Student: A phenylalanine on one of the target's helices lies at the heart of this site, among glutamates and lysines. The target is a bacterial helix-turn-helix transcriptional regulator, and the binder is an antibody Fv.

Target: MDKEKLLKKFGEKVKLKRAELKLSQEELAFKCGFDRTYISLVERGLRNTSLSNLSILAEGLNTTISSLTEDL

Starting binder: VH: QVQLQESGGGLVNLGGSMTLSCVASGFTFSKYAMSWVRQTPEKTLELVAAILARSGTTYYPDTLKGRVTISRDNAKKTLYLQMSSLNFEDTALYYCARIDADDANLDYWGQGTTVTVSS VL: DIELTQSPPSLPVSLGDQVSISCRSSQSLVAPSGVYFFHWYLQKPGQSPKLVIYKVSNRFSGVPDRFSGSGSGTDFTLKISRVAAEDLGLYFCSQTYRMNITFGSGTKLEIK

In silico complex, binder last:
Amino acid sequence: MDKEKLLKKFGEKVKLKRAELKLSQEELAFKCGFDRTYISLVERGLRNTSLSNLSILAEGLNTTISSLTEDL
Amino acid sequence: QVQLQESGGGLVNLGGSMTLSCVASGFTFSKYAMSWVRQTPEKTLELVAAILARSGTTYYPDTLKGRVTISRDNAKKTLYLQMSSLNFEDTALYYCARIDADDANLDYWGQGTTVTVSS
Amino acid sequence: DIELTQSPPSLPVSLGDQVSISCRSSQSLVAPSGVYFFHWYLQKPGQSPKLVIYKVSNRFSGVPDRFSGSGSGTDFTLKISRVAAEDLGLYFCSQTYRMNITFGSGTKLEIK
């Protein structure tokens, strides 16, 4: 598995899902208990999210881990 | 300068309803999440509701869900709190507070409006 | 909800004293970056609460450098190195994890 390619694909899914919800990065961060910079790094494929943070992120995006990681 | 002015408090009967308002000035209201925080007669601070700037996503503590509605009118720069089924524990000083976008602190508070629930 | 246990509830002082106020959260609140969304407020007599310290250790605009904050995990502290008359009032710790904003029960800083 190419780590860089995987993280970029995941980041784009997060960005698209956030945009569908009309959330700013700051607002998603607030919902998740993250800092905005963390959201930015994830969306750019520059941060490898832990399973626990993935779960929190999915909740903040009103979705599931399964849906958020589909087709990666 | 950032200013928040609450209104709409007063005396209300047990089981009644009321709506509080908060008029904002001195900042771009539509860019900030907002909250209602109340201070009980015992001086305890409690979140009543929060609302995000763009999405309008709301948050309510479990103890208040179903009785409380936060809303905003970005054009009027006004925040609202509607409360129903009021009980004695709702007697408090109600503050409007701005939530900082990056740091998630309550950086500016209004003067508060008092709600008193009586039988 | 995340509980914040604040102590002491009352702190009688003389002007010029160094004091510490303690706050303990029921769970760790660290963001992935290592940041804590943990804050301190002061409510002076007859006033609304005002932000003093945000994200553990950052002083809000206009707050004098005799105020400092520290902590990690579940334990947080506000220190005032030389208490002035304008520092008297009711102090609250607070956290804003995942929109679930909660407050400590308060510490009243007052003259002996």

How do they meet?

Tutor: All structures and outcomes here come from computed models of the interface, not from measurement. Numbering runs sequentially along each chain; binder residues carry VH or VL, and the others are the target's. That phenylalanine, Phe30, is surrounded by VH Leu52, VH Ile99, VH Ala104 and VL Met99. CDR-L1 covers the loop at Phe34 and Asp35. Each design is built on the best so far, the incumbent.

Student: Briefly, what do VH Ser55→Asp and VL Tyr97→Gln do to binding?

Tutor: They are predicted to impair it. VH Asp55 in CDR-H2 rests against Leu23 as the serine does, but puts a charge beside a hydrophobic side chain. VL Gln97 in CDR-L3 only grazes Gly33, which the tyrosine covers. Either could be responsible.

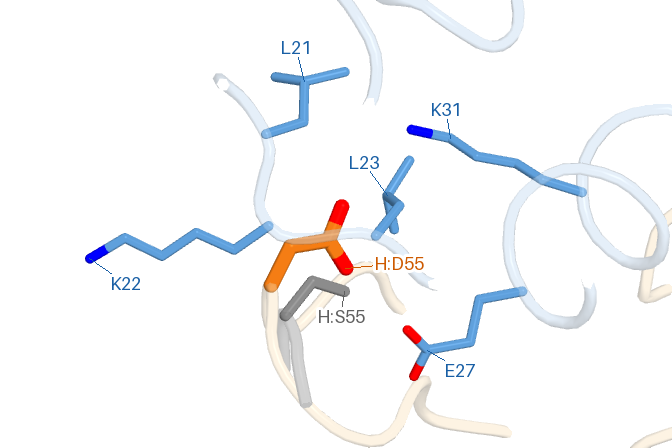
VH Ser55→Asp near Lys22, Leu23 and Glu27, with the old side chain gray, the new one orange and target residues blue. Throughout, dashed lines are the polar contacts of just the one model drawn; the text goes by what most predictions agree on, which may be fewer bonds.

Student: Do VH Arg54→Asn and VH Ala101→Ser reduce affinity?

Tutor: Yes, predicted affinity falls. VH Asn54 keeps the backbone hydrogen bond to Glu27 and adds a bond to Lys22's backbone, while VH Ser101 in CDR-H3 remains peripheral. Packing on Lys31, Phe34 and Tyr38 thins elsewhere, perhaps outweighing the added bonding.

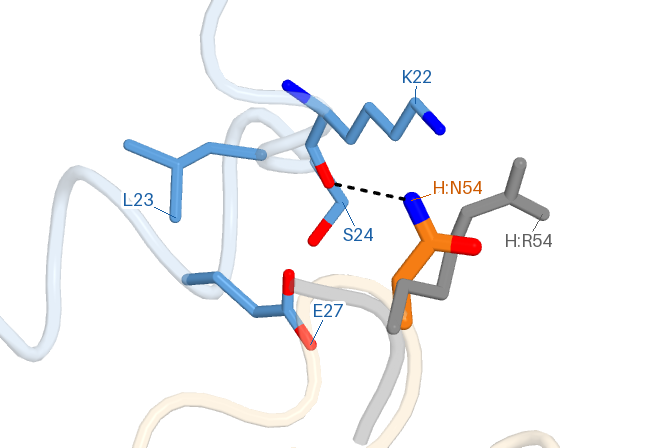
VH Arg54→Asn beside Lys22 and Glu27.

Student: Do VH Arg54→Ala and VL Ala31→Ser give stronger binding than the incumbent?

Tutor: Yes, the models favor them, and both carry forward. VL Ser31 still lies against Phe34, and its hydroxyl offers a hydrogen bond to Asp35. VH Ala54 gives up the backbone bond to Glu27 but removes a positive charge near Lys22. The credit can't be divided.

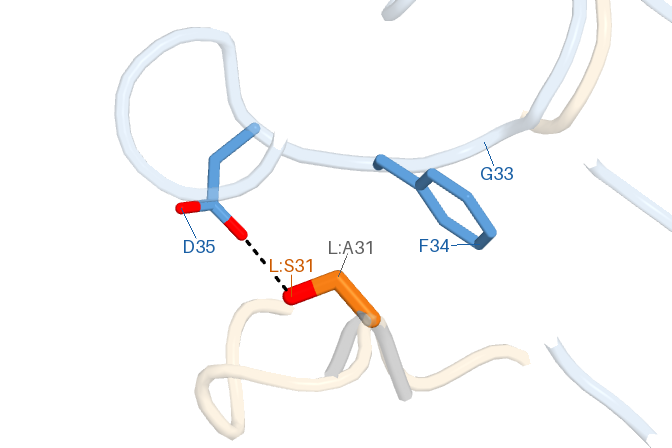
VL Ala31→Ser beside Phe34 and Asp35.

Student: I need a binder at least as good as the incumbent. Does VH Ile99→Val with VL Arg98→Asn clear that bar?

Tutor: No, it is predicted to fall far short, with no reliable binding arrangement. In the incumbent, VH Ile99 touches Phe30, while VL Arg98 stretches along Lys31, Cys32 and Ile56 and forms a salt bridge with Glu59. Asparagine has neither that reach nor that charge, though the valine may contribute too.

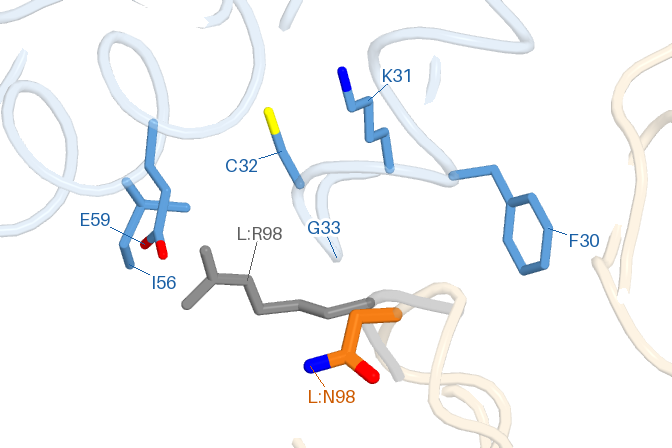
VL Arg98→Asn with Lys31, Cys32, Ile56 and Glu59.

Student: What about VH Asp102→Leu?

Tutor: It improves predicted binding and is kept. The CDR-H3 aspartate forms a salt bridge with Arg36 but also sits near the like-charged Glu26. Leucine packs against both. Relieving repulsion and adding nonpolar contact apparently outweigh losing the bridge, and even VL Ser31's contacts with Phe34 and Asp35.

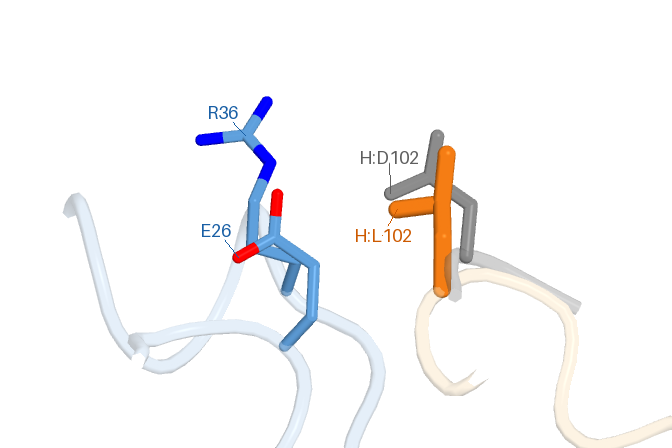
VH Asp102→Leu with Glu26 and Arg36.

Student: Do VH Ser55→Thr and VH Ala101→His lower affinity?

Tutor: Yes, sharply, in the models. VH Thr55 meets Lys22 and Leu23 just as serine does. VH Ala101 lies against Glu26 and Glu27, whereas histidine retains only Glu26. VH Leu52 and VH Leu102 also lose contacts, so the extra bulk may unseat these loops.

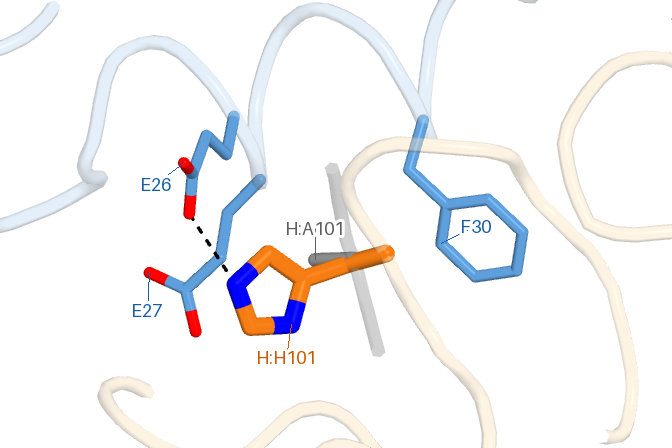
VH Ala101→His near Glu26, Glu27 and Phe30.

Student: Do VH Ala101→Lys and VH Ala104→Met strengthen binding?

Tutor: No, predicted binding is much weaker. Lysine might seem suited to two glutamates, yet it only brushes Glu26. VH Met104 touches Phe30, as alanine already does, and VH Leu102 comes away from Glu26 and Arg36. CDR-H3 may lack room for one or both.

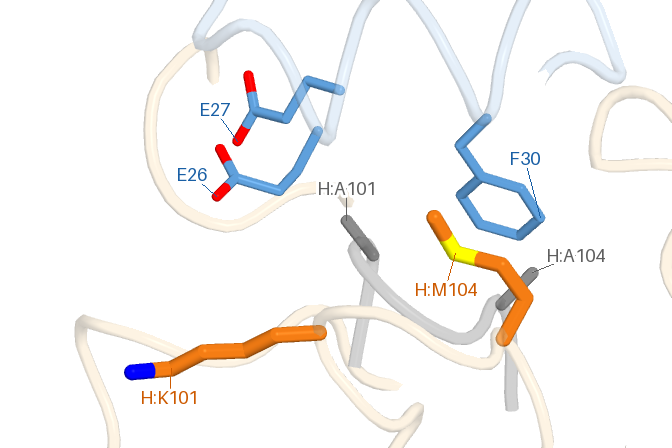
VH Ala101→Lys and VH Ala104→Met near Glu26, Glu27 and Phe30.

Student: Does VH Ala53→Gly with VL Tyr97→Leu at least match the incumbent?

Tutor: No, it is expected to fall well below. VH Gly53 keeps the backbone bond to Glu27, and VL Leu97 still covers Gly33. Some packing on Glu27, Lys31 and Asp35 disappears elsewhere, but the contacts don't explain so large a drop.

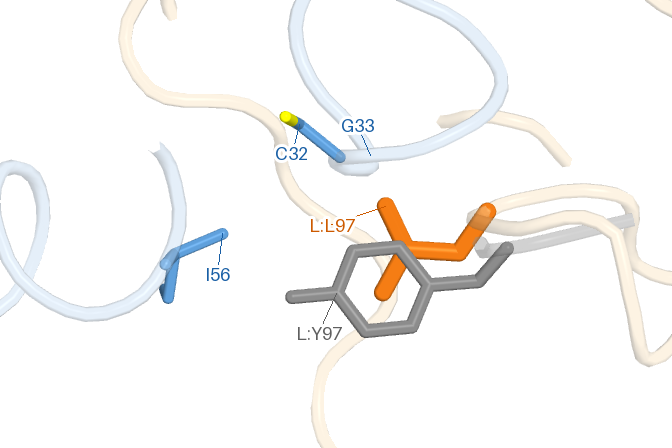
VL Tyr97→Leu near Cys32, Gly33 and Ile56.

Student: In brief, VH Leu102→Phe with VL Thr96→Ile?

Tutor: Predicted binding suffers. VH Phe102 keeps both Glu26 and Arg36, and VL Ile96 in CDR-L3 settles against Phe30, which threonine scarcely reaches. VH Ala101 loses Glu27, but no clear cause emerges.

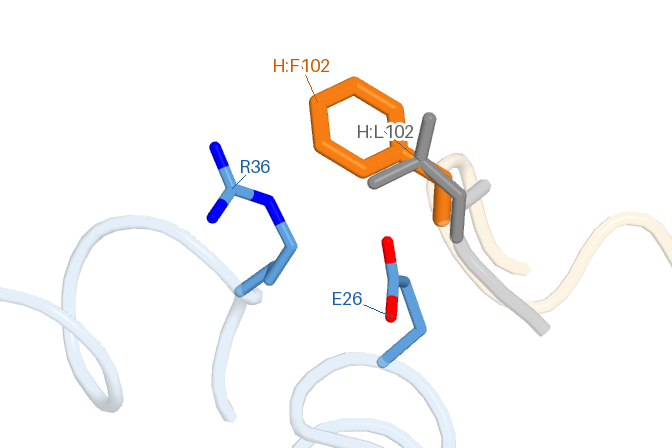
VH Leu102→Phe with Glu26 and Arg36.

Student: Does VL Thr96→Ile with VL Tyr97→Pro cost affinity?

Tutor: No, computed affinity holds about steady, so the incumbent stays. The isoleucine again reaches Phe30, while the proline lets go of Gly33. VL Ser31 regains Phe34 and Asp35, so gains and losses may cancel.

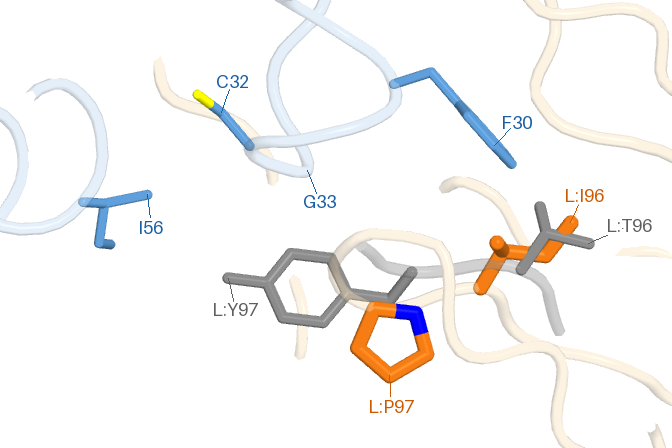
VL Thr96→Ile and VL Tyr97→Pro near Phe30 and Gly33.

Student: Does VH Ala33→Pro make binding stronger?

Tutor: No, it roughly matches the incumbent in the prediction and isn't kept. The CDR-H1 proline turns a glancing touch on Glu27 into packing, apparently too little to matter.

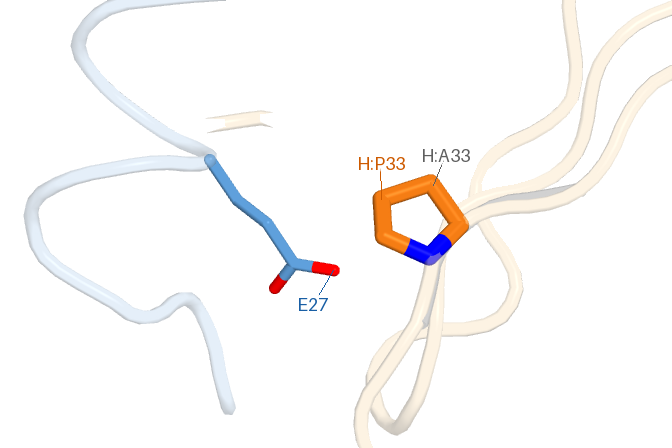
VH Ala33→Pro beside Glu27.

Student: Is VL Arg98→Thr as good as the incumbent?

Tutor: No, it is predicted to be far worse, and the models can't place it confidently. This edit isolates the arginine. Threonine is too short and neutral to reproduce its bond to Lys31's backbone, its packing out to Ile56 and its salt bridge with Glu59. That suggests the arginine is an anchor.

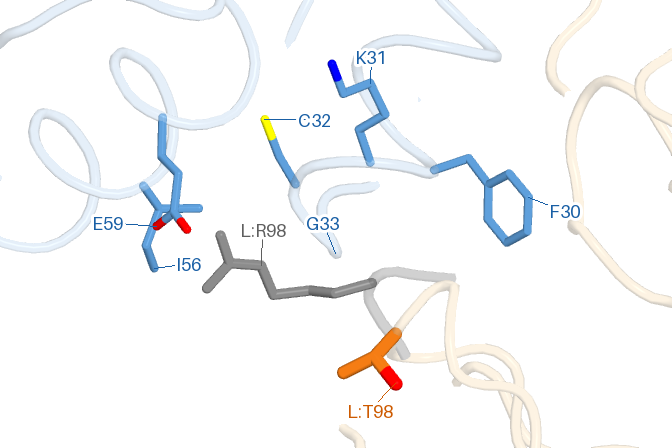
VL Arg98→Thr overlaid on the incumbent's pose, with Lys31, Cys32, Ile56 and Glu59.

Student: And the effect of VH Ala101→Leu?

Tutor: It impairs modelled binding. Leucine keeps Glu26 and trades Glu27 for Phe30, while VL Val35 slips off Asp35 and VL Tyr97 off Gly33. A larger residue here may shift the whole fit. Size needn't be everything, since the design with serine also scores below its incumbent, albeit with a second edit.

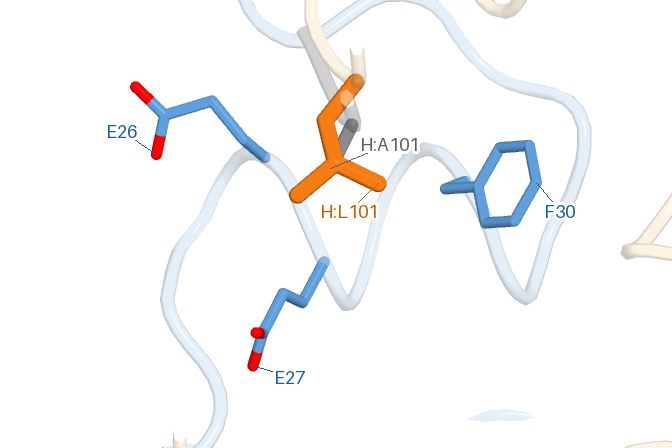
VH Ala101→Leu near Glu26, Glu27 and Phe30.

Student: Does VH Ser55→Gly reduce affinity?

Tutor: No, predicted affinity rises, and this becomes the incumbent. The serine's contacts with Lys22 and Leu23 vanish, as does VH Leu52's with Lys31, so contacts don't explain the gain. Glycine may ease the CDR-H2 turn, which would fit the poorer designs containing aspartate or threonine here.

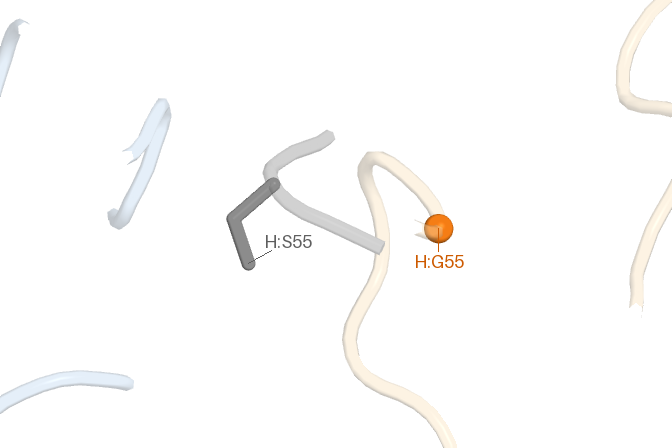
VH Ser55→Gly, with the old binder overlaid on the new pose and no target residue near enough to draw.

Student: Do VL Ser33→Thr and VL Thr96→Ser bring stronger binding?

Tutor: Yes, according to the models, and both are retained. VL Thr33 keeps the hydrogen bond to Asp35's backbone and trades packing on Asp35 for Phe34 and Tyr38. Its added methyl plausibly suits those aromatic rings. VL Ser96 stays at the fringe of Phe30, though neither edit is tested alone.

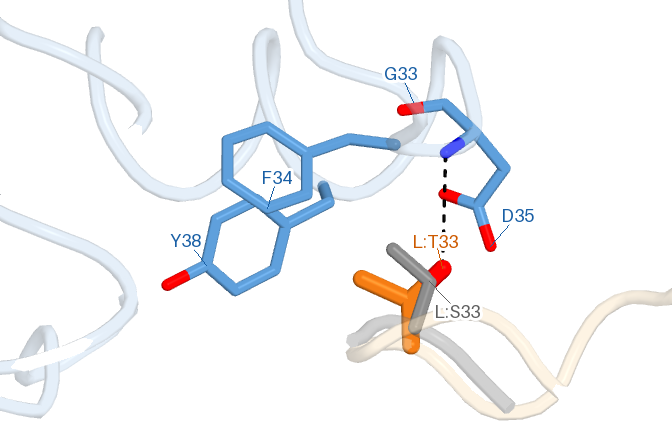
VL Ser33→Thr near Phe34, Asp35 and Tyr38.

Student: Does VH Ala101→Tyr with VH Leu102→His meet the incumbent's standard?

Tutor: No, the prediction puts it far below. VH Tyr101 hydrogen-bonds to Glu27 and VH His102 to Glu26, but the tyrosine loses alanine's packing on Glu26, and the histidine loses leucine's on Arg36. Bonds to glutamates that water can already satisfy may be poor compensation for a close fit.

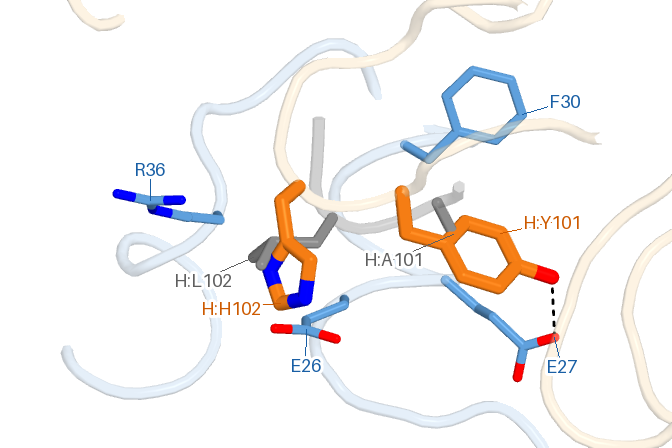
VH Ala101→Tyr and VH Leu102→His with Glu26, Glu27, Phe30 and Arg36.

Student: Briefly, VL Met99→Arg and binding?

Tutor: It is predicted to impair it severely. Arginine keeps methionine's contacts with Phe30 and Lys31 and adds a backbone hydrogen bond with Phe30, while VL Thr33 loses its bond to Asp35. The likely cost is a positive charge against Lys31, in a spot suited to a nonpolar chain.

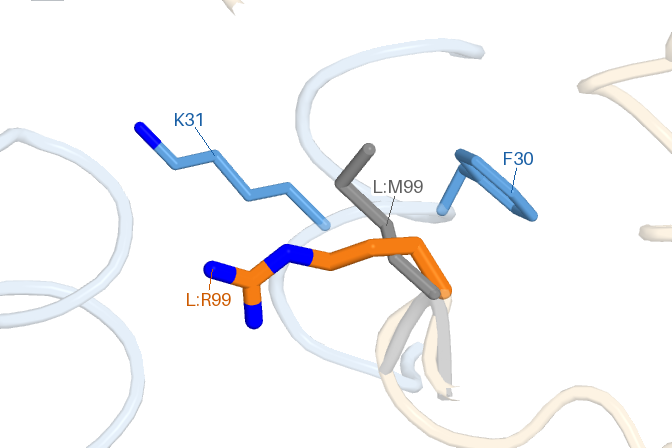
VL Met99→Arg beside Phe30 and Lys31.

Student: Does VH Ile99→Thr weaken affinity?

Tutor: No, predicted affinity is about level, and the incumbent stays. Threonine still lies against Phe30, so a smaller branched residue seems enough. That also points to VL Arg98→Asn, more than VH Ile99→Val, as the trouble in their shared design.

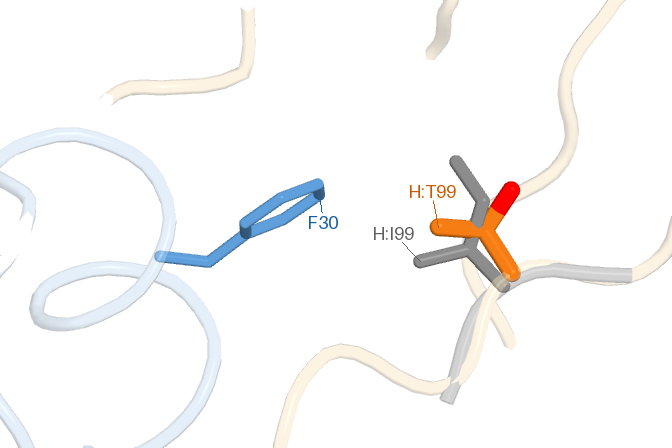
VH Ile99→Thr beside Phe30.

Student: Which design is best overall?

Tutor: The one combining VH Arg54→Ala, VH Ser55→Gly, VH Asp102→Leu, VL Ala31→Ser, VL Ser33→Thr and VL Thr96→Ser. It is predicted to bind far better than the start, with a confidently modelled interface.

Final binder: VH: QVQLQESGGGLVNLGGSMTLSCVASGFTFSKYAMSWVRQTPEKTLELVAAILAAGGTTYYPDTLKGRVTISRDNAKKTLYLQMSSLNFEDTALYYCARIDALDANLDYWGQGTTVTVSS VL: DIELTQSPPSLPVSLGDQVSISCRSSQSLVSPTGVYFFHWYLQKPGQSPKLVIYKVSNRFSGVPDRFSGSGSGTDFTLKISRVAAEDLGLYFCSQSYRMNITFGSGTKLEIK

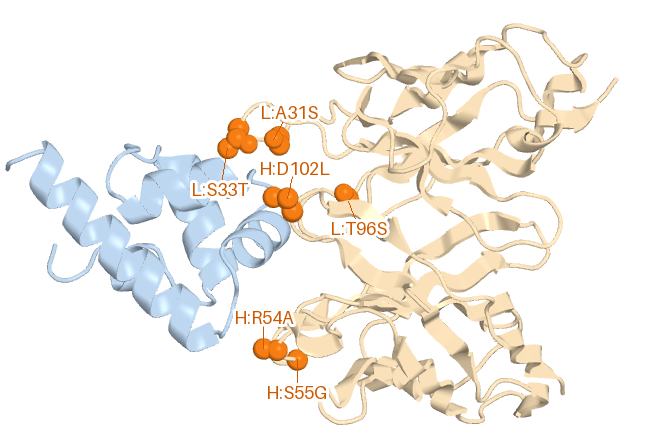
The final complex, with the target pale blue, the binder pale orange and the side chains that differ from the start as orange spheres.

Student: So what does this target want from a binder?

Tutor: The predictions favor a long, positive arginine at VL 98, reaching past Cys32 and Ile56 to Glu59. Around Phe30 they favor uncharged packing from VH Leu52, VH Ala104, VL Met99 and isoleucine or threonine at VH 99. Beside Glu26, they prefer alanine at VH 101 and leucine at VH 102. CDR-H2 does best with small residues at its tip, glycine at VH 55 especially, while VH Ala53's backbone holds Glu27. Threonine at VL 33 appears to suit Phe34, Asp35 and Tyr38.

They disfavor a short, neutral residue at VL 98, a positive charge at VL 99, an acid facing Glu26 and bulk at VH 101. Added contacts alone are a poor guide, since several designs gain hydrogen bonds and still lose predicted affinity.